Scientist: The target is the IrrE N-terminal-like domain-containing protein from Lactobacillaceae.

Target sequence: MNNDAFDYLLNYAWDKKIGYELTRELTPDSPSTAYPEEKLVIINMNWPNEKELPFQLAHEITHVTNGDDTQSKLYYHTTYKGKYGVEYKANIGGIELLVPYHFAEIEPESADIDQFIDAYAIPQYLRDYVIKETRNFYKIGE

Starting nanobody, numbered sequentially: QVQLVESGGGLVQAEGSLRLSCLVSGDNPSLIVGGWYRQAPGKQREFVARIWSYGRTEYADSVRGRFTISKDNSKKTLYLQMGSLQPEDTAVYYCRLFLGGSYWGQGTQVTVSS

Predicted structure:
């Protein structure tokens, strides 16, 4: 796991008054979850692919900052591939949090989209959005 | 499947005390983050107290200093010790677990008489 990225996201959550619980008491197949009304996220630190944990945290933080509806279960889906609804918006929000962190000290000519995706185990169907957001980041930085 | 059963409610005089219990049962239950909520007649359900995995606690301002949330992981039980009870504390009290879904108890009535 990229510990510096994870710490960046925990600091982001702290600044937003979002409580977080990093637990090893869940089974490895239990998803991380968000409770927006409570401003609370629970991250399963037993998740088998530790590279994914920063993206899961970013995804759950996004559910809270979006104020997503608590009537449905809000948890991370590794197999979700839809480009609509609250889970998609949480995935793109997670990318929006990680892009500025990851590319902050990387020149545009050296930016490697596939390396970013692989580093955080971001679902491949989001690749076009990663490209779009990375281009936006560098335009703002210009 | 996880089940929550509250107990310890009842009728008590003002300035009295009660201890609520919430027994958690089911397949591999865990007391990661738990809480108590209450709902008085004609009002919305409101937050009372929360306890985190390593014992950190939060309280609503209306109960701070009078109520104490605790847990016993070995007994899989959440507790709410209520002291200096006032008539405005009269409500149905619900326990809740944050365990990848909405797990609520059935509620236990607390009635504080003057």
């Amino acid at each position: 796991m990229n510990n510096d990225a994870f710490d960046y996201l925990l600091n982001y959550a702290w600044d937003k008054k979002i409580g977080y619980e990093l637990t090893r008491e869940l089974t490895p197949d239990s998803p991380s979850t968000a409770y927006p009304e409570e401003k609370l996220v629970i991250i399963n630190m037993n998740w088998p692919n530790e590279k994914e944990l920063p993206f899961q945290l970013a995804h759950e933080i996004t559910h809270v900052t979006n104020g997503d509806d608590t009537q449905s279960k809000l948890y991370y889906h590794t197999t979700y591939k839809g480009k609509y609804g609250v889970e998609y918006k949480a995935n793109i929000g997670g990318i929006e949090l990680l892009v500025p962190y990851h590319f902050a000290e990387i020149e545009p000519e050296s930016a490697d989209i596939d390396q970013f995706i692989d580093a955080y185990a971001i679902p491949q169907y989001l690749r076009d959005y990663v490209i779009k957001e990375t281009r936006n980041f560098y335009k703002i930085g210009e | 499947q996880v089940q929550l059963v509250e107990s310890g409610g009842g009728l008590v005089q003002a300035e009295g005390s009660l201890r609520l219990s919430c027994l958690v049962s089911g397949d591999n239950p865990s007391l990661i983050v738990g809480g108590w909520y209450r709902q008085a007649p004609g009002k919305q359900r409101e937050f009372v107290a929360r306890i985190w995995s390593y014992g950190r606690t939060e309280y609503a301002d209306s109960v701070r200093g009078r109520f104490t949330i605790s847990k016993d992981n070995s007994k899989k039980t959440l507790y709410l010790q209520m002291g200096s009870l006032q008539p405005e504390d009269t409500a149905v009290y619900y326990c809740r677990l944050f365990l990848g879904g909405s797990y609520w108890g059935q509620g236990t009535q607390v009635t504080v008489s003057s």

Colleague: All the structures and binding outcomes we discuss are computed, not measured.

Scientist: The first trial is L31I/F98Y. The binder's Leu31, in CDR1, grazes target Glu25, while its Phe98, in CDR3, rests against target Tyr35, Glu38 and Leu40. What happens?

Colleague: Predicted affinity decreases, so the starting design remains the current lead. No reliable bound arrangement emerges. The added hydroxyl may be hard to accommodate, but either substitution could be responsible.

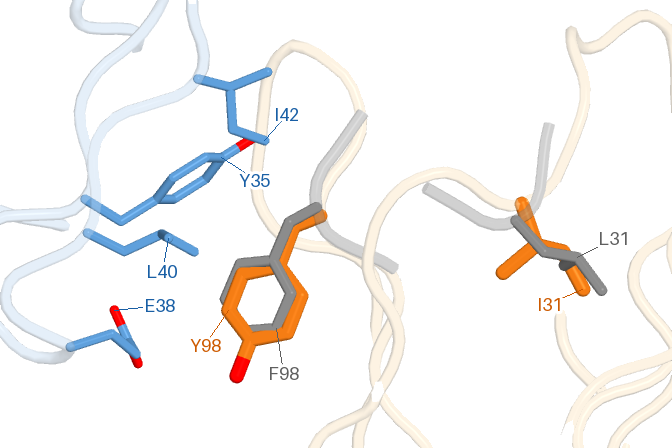
L31I/F98Y is shown with target Tyr35, Glu38 and Leu40, with old side chains gray, new ones orange and target residues blue. Throughout, dashed lines are the polar contacts of just the one model drawn; only those that persist from model to model count as bonds in the text.

Scientist: What about I32L? That CDR1 isoleucine lies against target Glu21, Thr23 and Leu26.

Colleague: Predicted affinity is essentially unchanged, and the substitution is not kept. Leucine retains target Thr23 and Leu26 and trades Glu21 for Glu25, suggesting that this patch accepts either aliphatic shape.

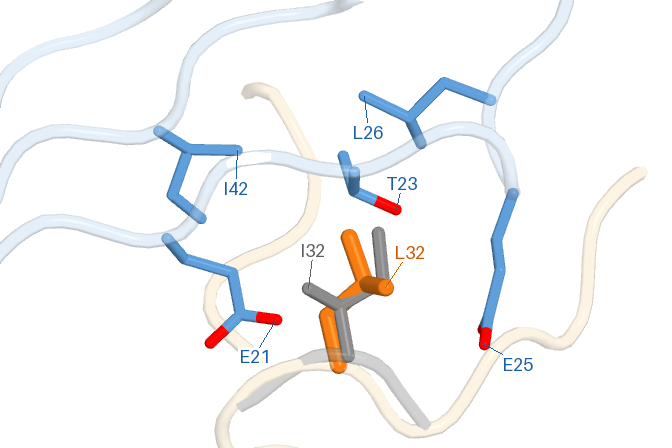
I32L is shown with target Glu21, Thr23, Glu25 and Leu26.

Scientist: E58R reverses a charge in CDR2, where Glu58 has no lasting contact with the target.

Colleague: It comes out behind in the prediction, and the binder cannot be placed with certainty. The contacts don't explain this loss.

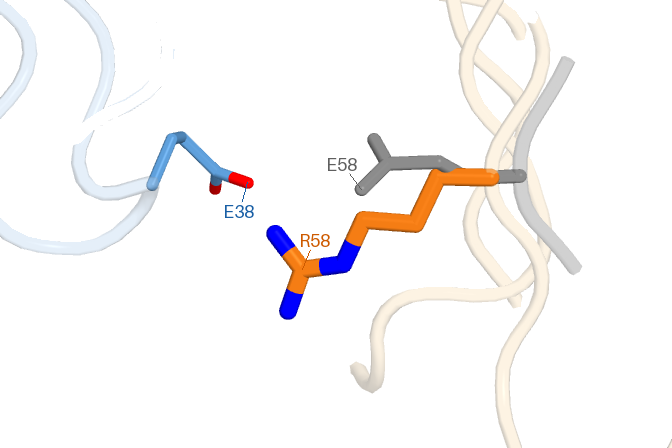
E58R is shown with target Glu38.

Scientist: Also in CDR2, Ser53 hydrogen-bonds to target Glu21, partly through backbone atoms. How does S53R fare?

Colleague: Predicted affinity decreases sharply, with no dependable binding mode. Arginine might seem a natural partner for glutamate, but it is probably too long to reproduce serine's close hydrogen bonding.

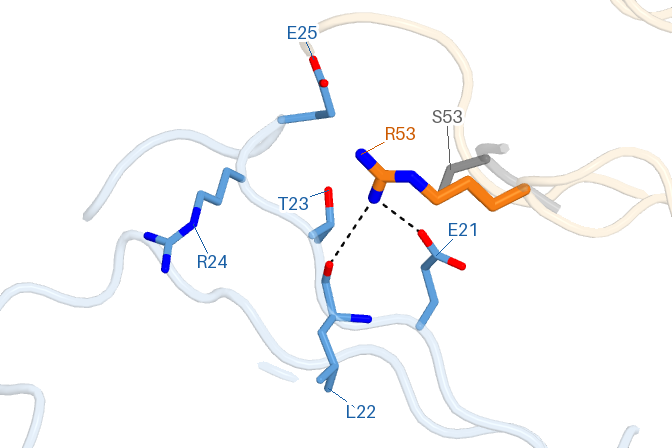
S53R is shown with target Glu21, Thr23, Arg24 and Glu25.

Scientist: Next is F98D/G101M in CDR3. Phe98 contacts target Tyr35, Glu38 and Leu40, and the binder's Gly101 makes a backbone hydrogen bond to that same tyrosine.

Colleague: The pair falls far behind in the prediction and yields no trustworthy complex. Aspartate removes a ring and may repel target Glu38, while methionine could restrict the loop. Their effects can't be separated here.

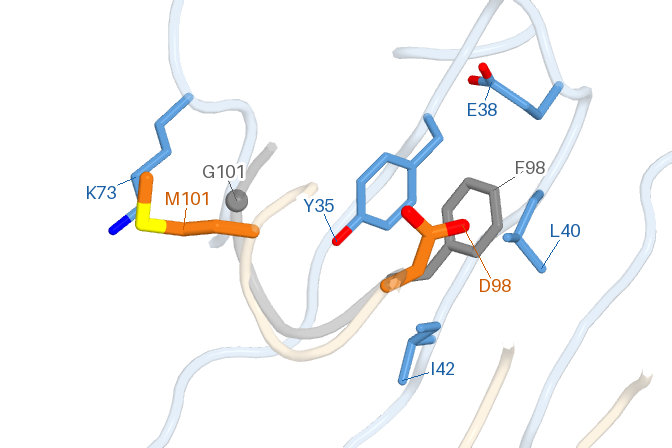
F98D/G101M is laid onto the earlier design's pose, with target Tyr35, Glu38, Leu40 and Lys73.

Scientist: And F98I alone? That keeps a hydrophobic side chain where the ring meets target Tyr35, Glu38 and Leu40.

Colleague: There is a large decrease in predicted affinity, and the binder finds no convincing position. Hydrophobicity alone seems insufficient. A branched isoleucine probably cannot replace the broad, flat face of phenylalanine.

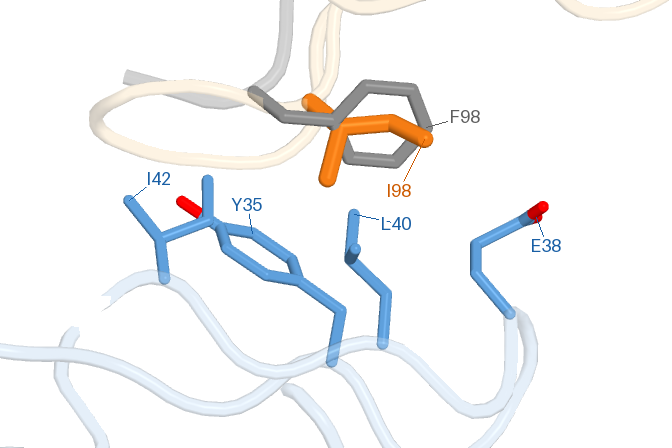
F98I is shown with target Tyr35, Glu38, Leu40 and Ile42.

Scientist: S30H/G100W changes two loops. The binder's Ser30, in CDR1, brushes target Glu25, and its Gly100, in CDR3, forms a backbone hydrogen bond with target Tyr35.

Colleague: This comes out behind the current lead in the prediction, with its contacts unresolved. Tryptophan might crowd the loop or distort its backbone, though the histidine could also contribute.

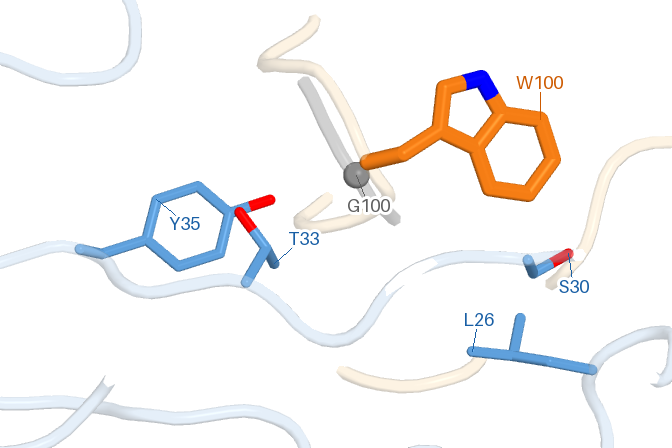
G100W is shown with target Leu26, Thr33 and Tyr35.

Scientist: What does L31G/S53R do? It replaces the leucine that grazes target Glu25 and the serine bonded to target Glu21.

Colleague: Predicted affinity decreases steeply, and no clear complex forms in the model. S53R does much the same alone, so it could account for the loss. Any flexibility from glycine fails to rescue it.

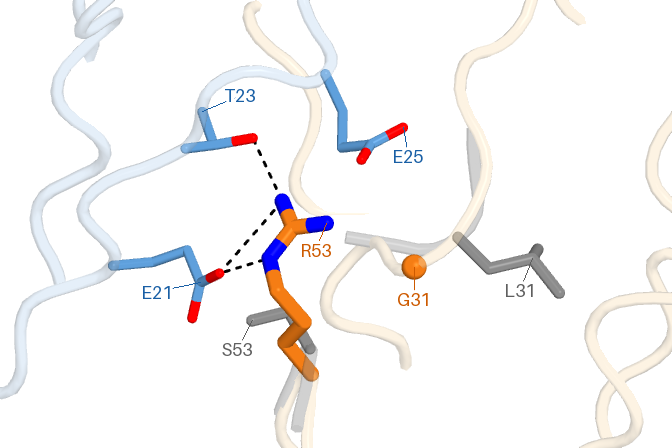
L31G/S53R is shown with target Glu21, Thr23 and Glu25.

Scientist: Now take I32L/Y54S. The binder's Ile32 touches target Glu21, Thr23 and Leu26, while its Tyr54, in CDR2, has no persistent partner on the target.

Colleague: Predicted affinity increases, and this becomes the current lead. Leu32 again meets target Thr23, Glu25 and Leu26, and the new Ser54 makes no lasting contact. Since I32L alone is neutral, the gain seems to need Y54S, by itself or together with the leucine. The contacts don't show why.

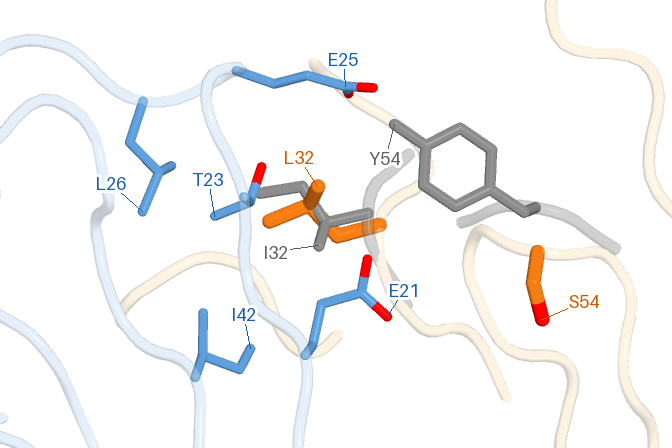
I32L/Y54S is shown with target Glu21, Thr23, Glu25 and Leu26.

Scientist: On that background, binder Ser53 still hydrogen-bonds to target Glu21. What does S53R do here?

Colleague: It lands far behind in the prediction, without a credible bound arrangement. Even with a smaller neighbour at position 54, this site apparently favors a short polar side chain.

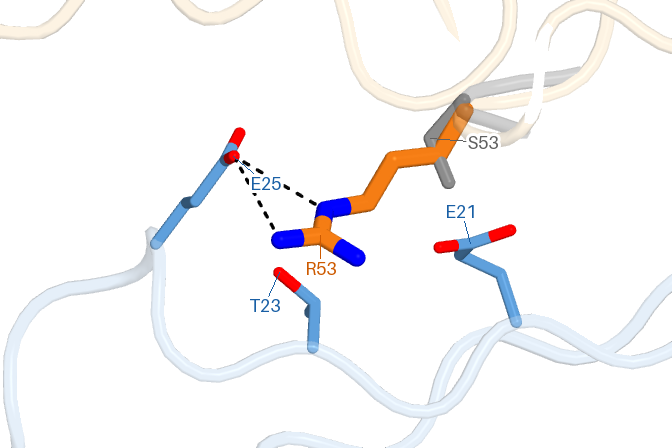
S53R is shown with target Glu21, Thr23 and Glu25.

Scientist: Then comes V33Y/G100S. The binder's Val33, in CDR1, sits against target Glu21, and its Gly100 has the backbone bond to target Tyr35.

Colleague: Predicted affinity decreases greatly, and the new contacts can't be established. Tyrosine may be too bulky for valine's space, or serine may disfavor a backbone shape that glycine adopts easily.

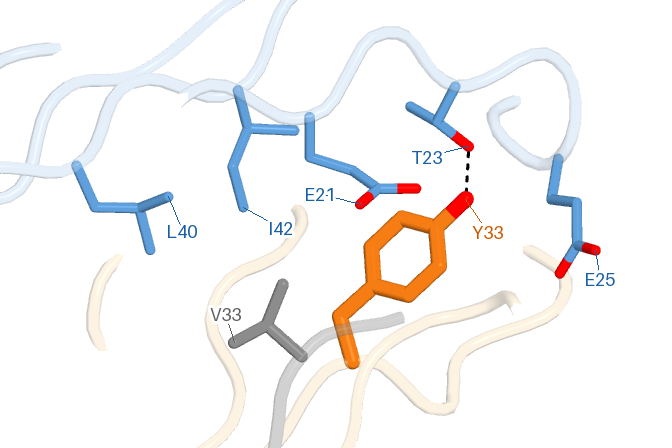
V33Y is shown with target Glu21, Thr23, Leu40 and Ile42.

Scientist: V33A/S102G instead shrinks the valine beside target Glu21, and also replaces a CDR3 serine with no regular target contact.

Colleague: The prediction puts it far behind, with no settled placement. Alanine may leave a gap, while glycine may loosen CDR3. Valine could be the best-fitting size, but both trials at position 33 include another substitution.

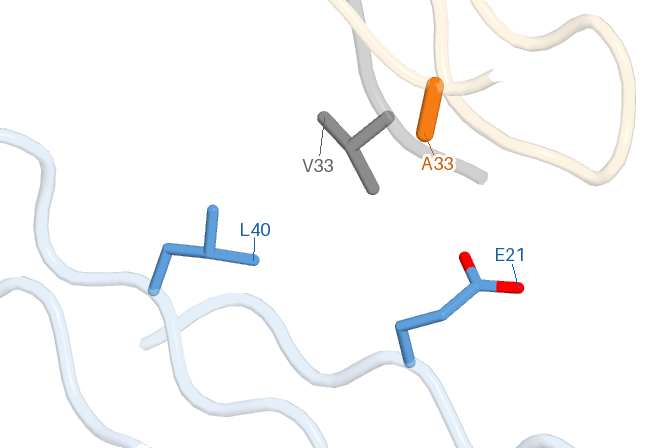
V33A is laid onto the earlier design's pose, with target Glu21 and Leu40.

Scientist: How about W52T/S53G in CDR2? Trp52 lies across target Gly19, Tyr20 and Leu40, and the binder's Ser53 bonds to target Glu21.

Colleague: A large decrease in predicted affinity follows, and the binding mode is uncertain. Threonine probably cannot cover those strand residues as tryptophan does, and glycine lacks serine's hydroxyl. Either loss could matter.

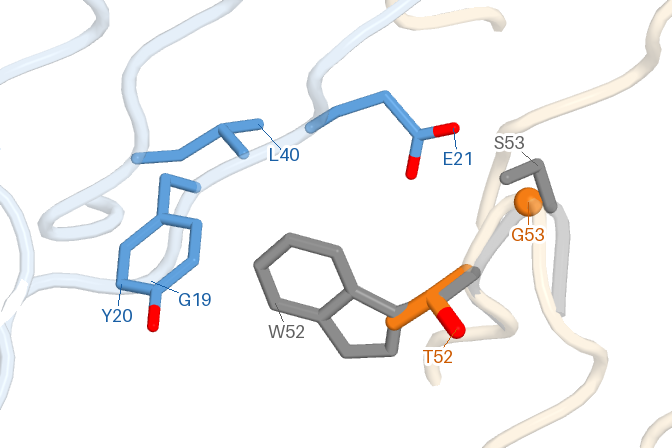
W52T/S53G is laid onto the earlier design's pose, with target Gly19, Tyr20, Glu21 and Leu40.

Scientist: S102D puts a negative charge in CDR3, where Ser102 makes no sustained contact with the target.

Colleague: It comes out ahead in the prediction and joins I32L/Y54S in the current lead. Asp102 lightly touches target Gln71, while binder Leu32 loses its packing against target Leu26. A polar interaction or a shift in the loop might help, but so faint a contact hardly explains the gain.

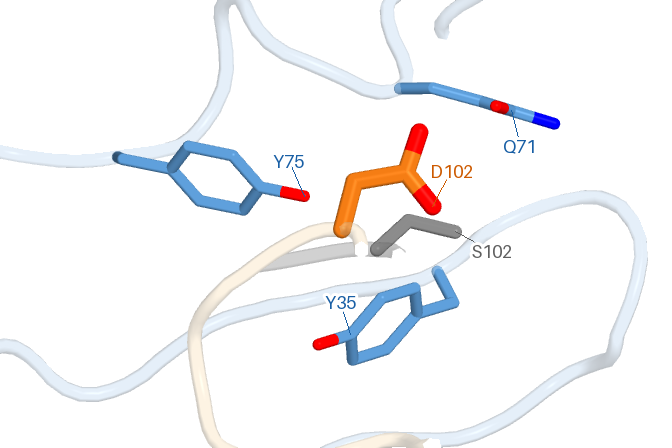
S102D is shown with target Tyr35, Gln71 and Tyr75.

Scientist: Next is S30I/L99N. The binder's Ser30 now rests against target Glu25 and hydrogen-bonds to it, while its Leu99, in CDR3, skims target Leu26 and Tyr35.

Colleague: Predicted affinity increases greatly, and both substitutions enter the current lead. Ile30 lies against target Glu25 without the hydrogen bond, and Asn99 brushes target Leu26, Tyr35 and Ile42.

Elsewhere, binder Leu32 regains target Leu26, binder Val33 reaches target Leu40, and the framework's Tyr37 settles against target Glu38 as binder Arg50 loses its packing there. Isoleucine may suit the nonpolar stretch of the glutamate side chain, and the whole interface may seat more snugly, but neither substitution can take the credit alone.

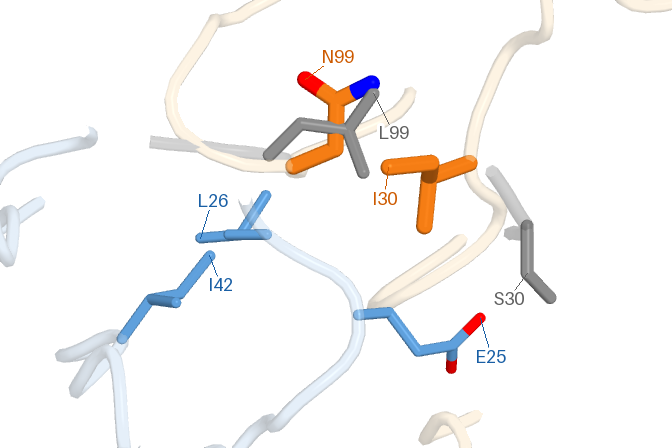
S30I/L99N is shown with target Glu25, Leu26 and Ile42.

Scientist: What about R96K/F98Y in CDR3? Arg96 presses against target Glu38 and forms a salt bridge with it, and the binder's Phe98 contacts target Tyr35, Glu38 and Leu40.

Colleague: It comes out far behind in the prediction, so neither substitution is kept. Lys96 loses the salt bridge and only grazes target Tyr35 and Glu38, while Tyr98 keeps the ring's partners. Binder Asn99 gains a backbone hydrogen bond to target Tyr35. However, the binder's Leu32 and Val33 lose their packing with target Ile42 and Leu40 respectively, and its Tyr37 loses a hydrogen bond to target Glu38.

Arginine's reach and flat charged group may matter more than charge alone. Still, F98Y appears in both this loss and the first, so it may share the blame.

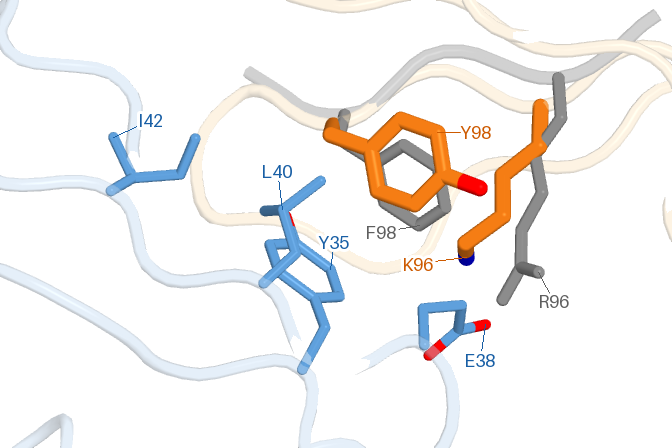
R96K/F98Y is shown with target Tyr35, Glu38, Leu40 and Ile42.

Scientist: Which design is best overall?

Colleague: The one carrying S30I/I32L/Y54S/L99N/S102D. It comes out far ahead of the start in the prediction, and its interface is modelled with confidence.

Final sequence: QVQLVESGGGLVQAEGSLRLSCLVSGDNPILLVGGWYRQAPGKQREFVARIWSSGRTEYADSVRGRFTISKDNSKKTLYLQMGSLQPEDTAVYYCRLFNGGDYWGQGTQVTVSS

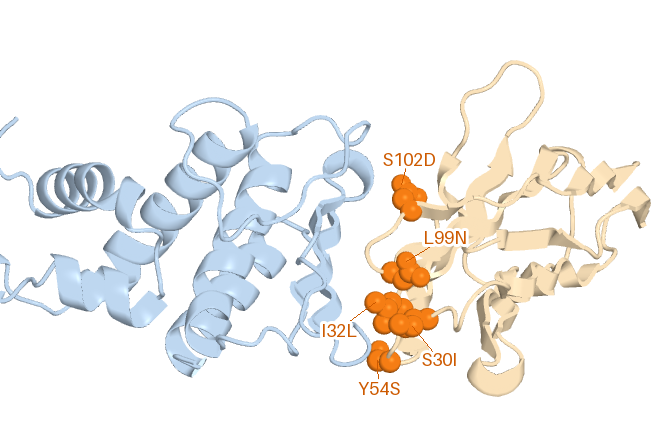
The whole final complex is shown with the target pale blue, the binder pale orange and side chains that differ from the start as orange spheres.

Scientist: So what does this target want from a binder?

Colleague: The predictions favor aromatic side chains against its strands: Trp52 over target Gly19, Tyr20, Glu21 and Leu40, and Phe98 against target Tyr35 and Leu40, as well as the helical Glu38. They also favor well-placed partners for its glutamates. The binder's small Ser53 hydrogen-bonds to target Glu21, while target Glu38 receives salt bridges from binder Arg50 and Arg96 and a hydrogen bond from binder Tyr37.

In CDR1, the favored design has aliphatic Ile30, Leu32 and Val33, which together cover target Glu21, Thr23, Glu25, Leu26, Leu40 and Ile42. In CDR3, Gly100 and Gly101 make backbone hydrogen bonds to target Tyr35, and binder Asp102 rests against it. Small polar residues at binder positions 54, 99 and 102 accompany the predicted gains, for less certain reasons.

The clearest things to avoid in the binder are arginine at 53 or 58 and isoleucine in place of the ring at 98. On the weaker evidence of paired substitutions, the predictions also favor keeping Val33, Trp52, Arg96 and both CDR3 glycines, and avoiding tyrosine or aspartate at 98.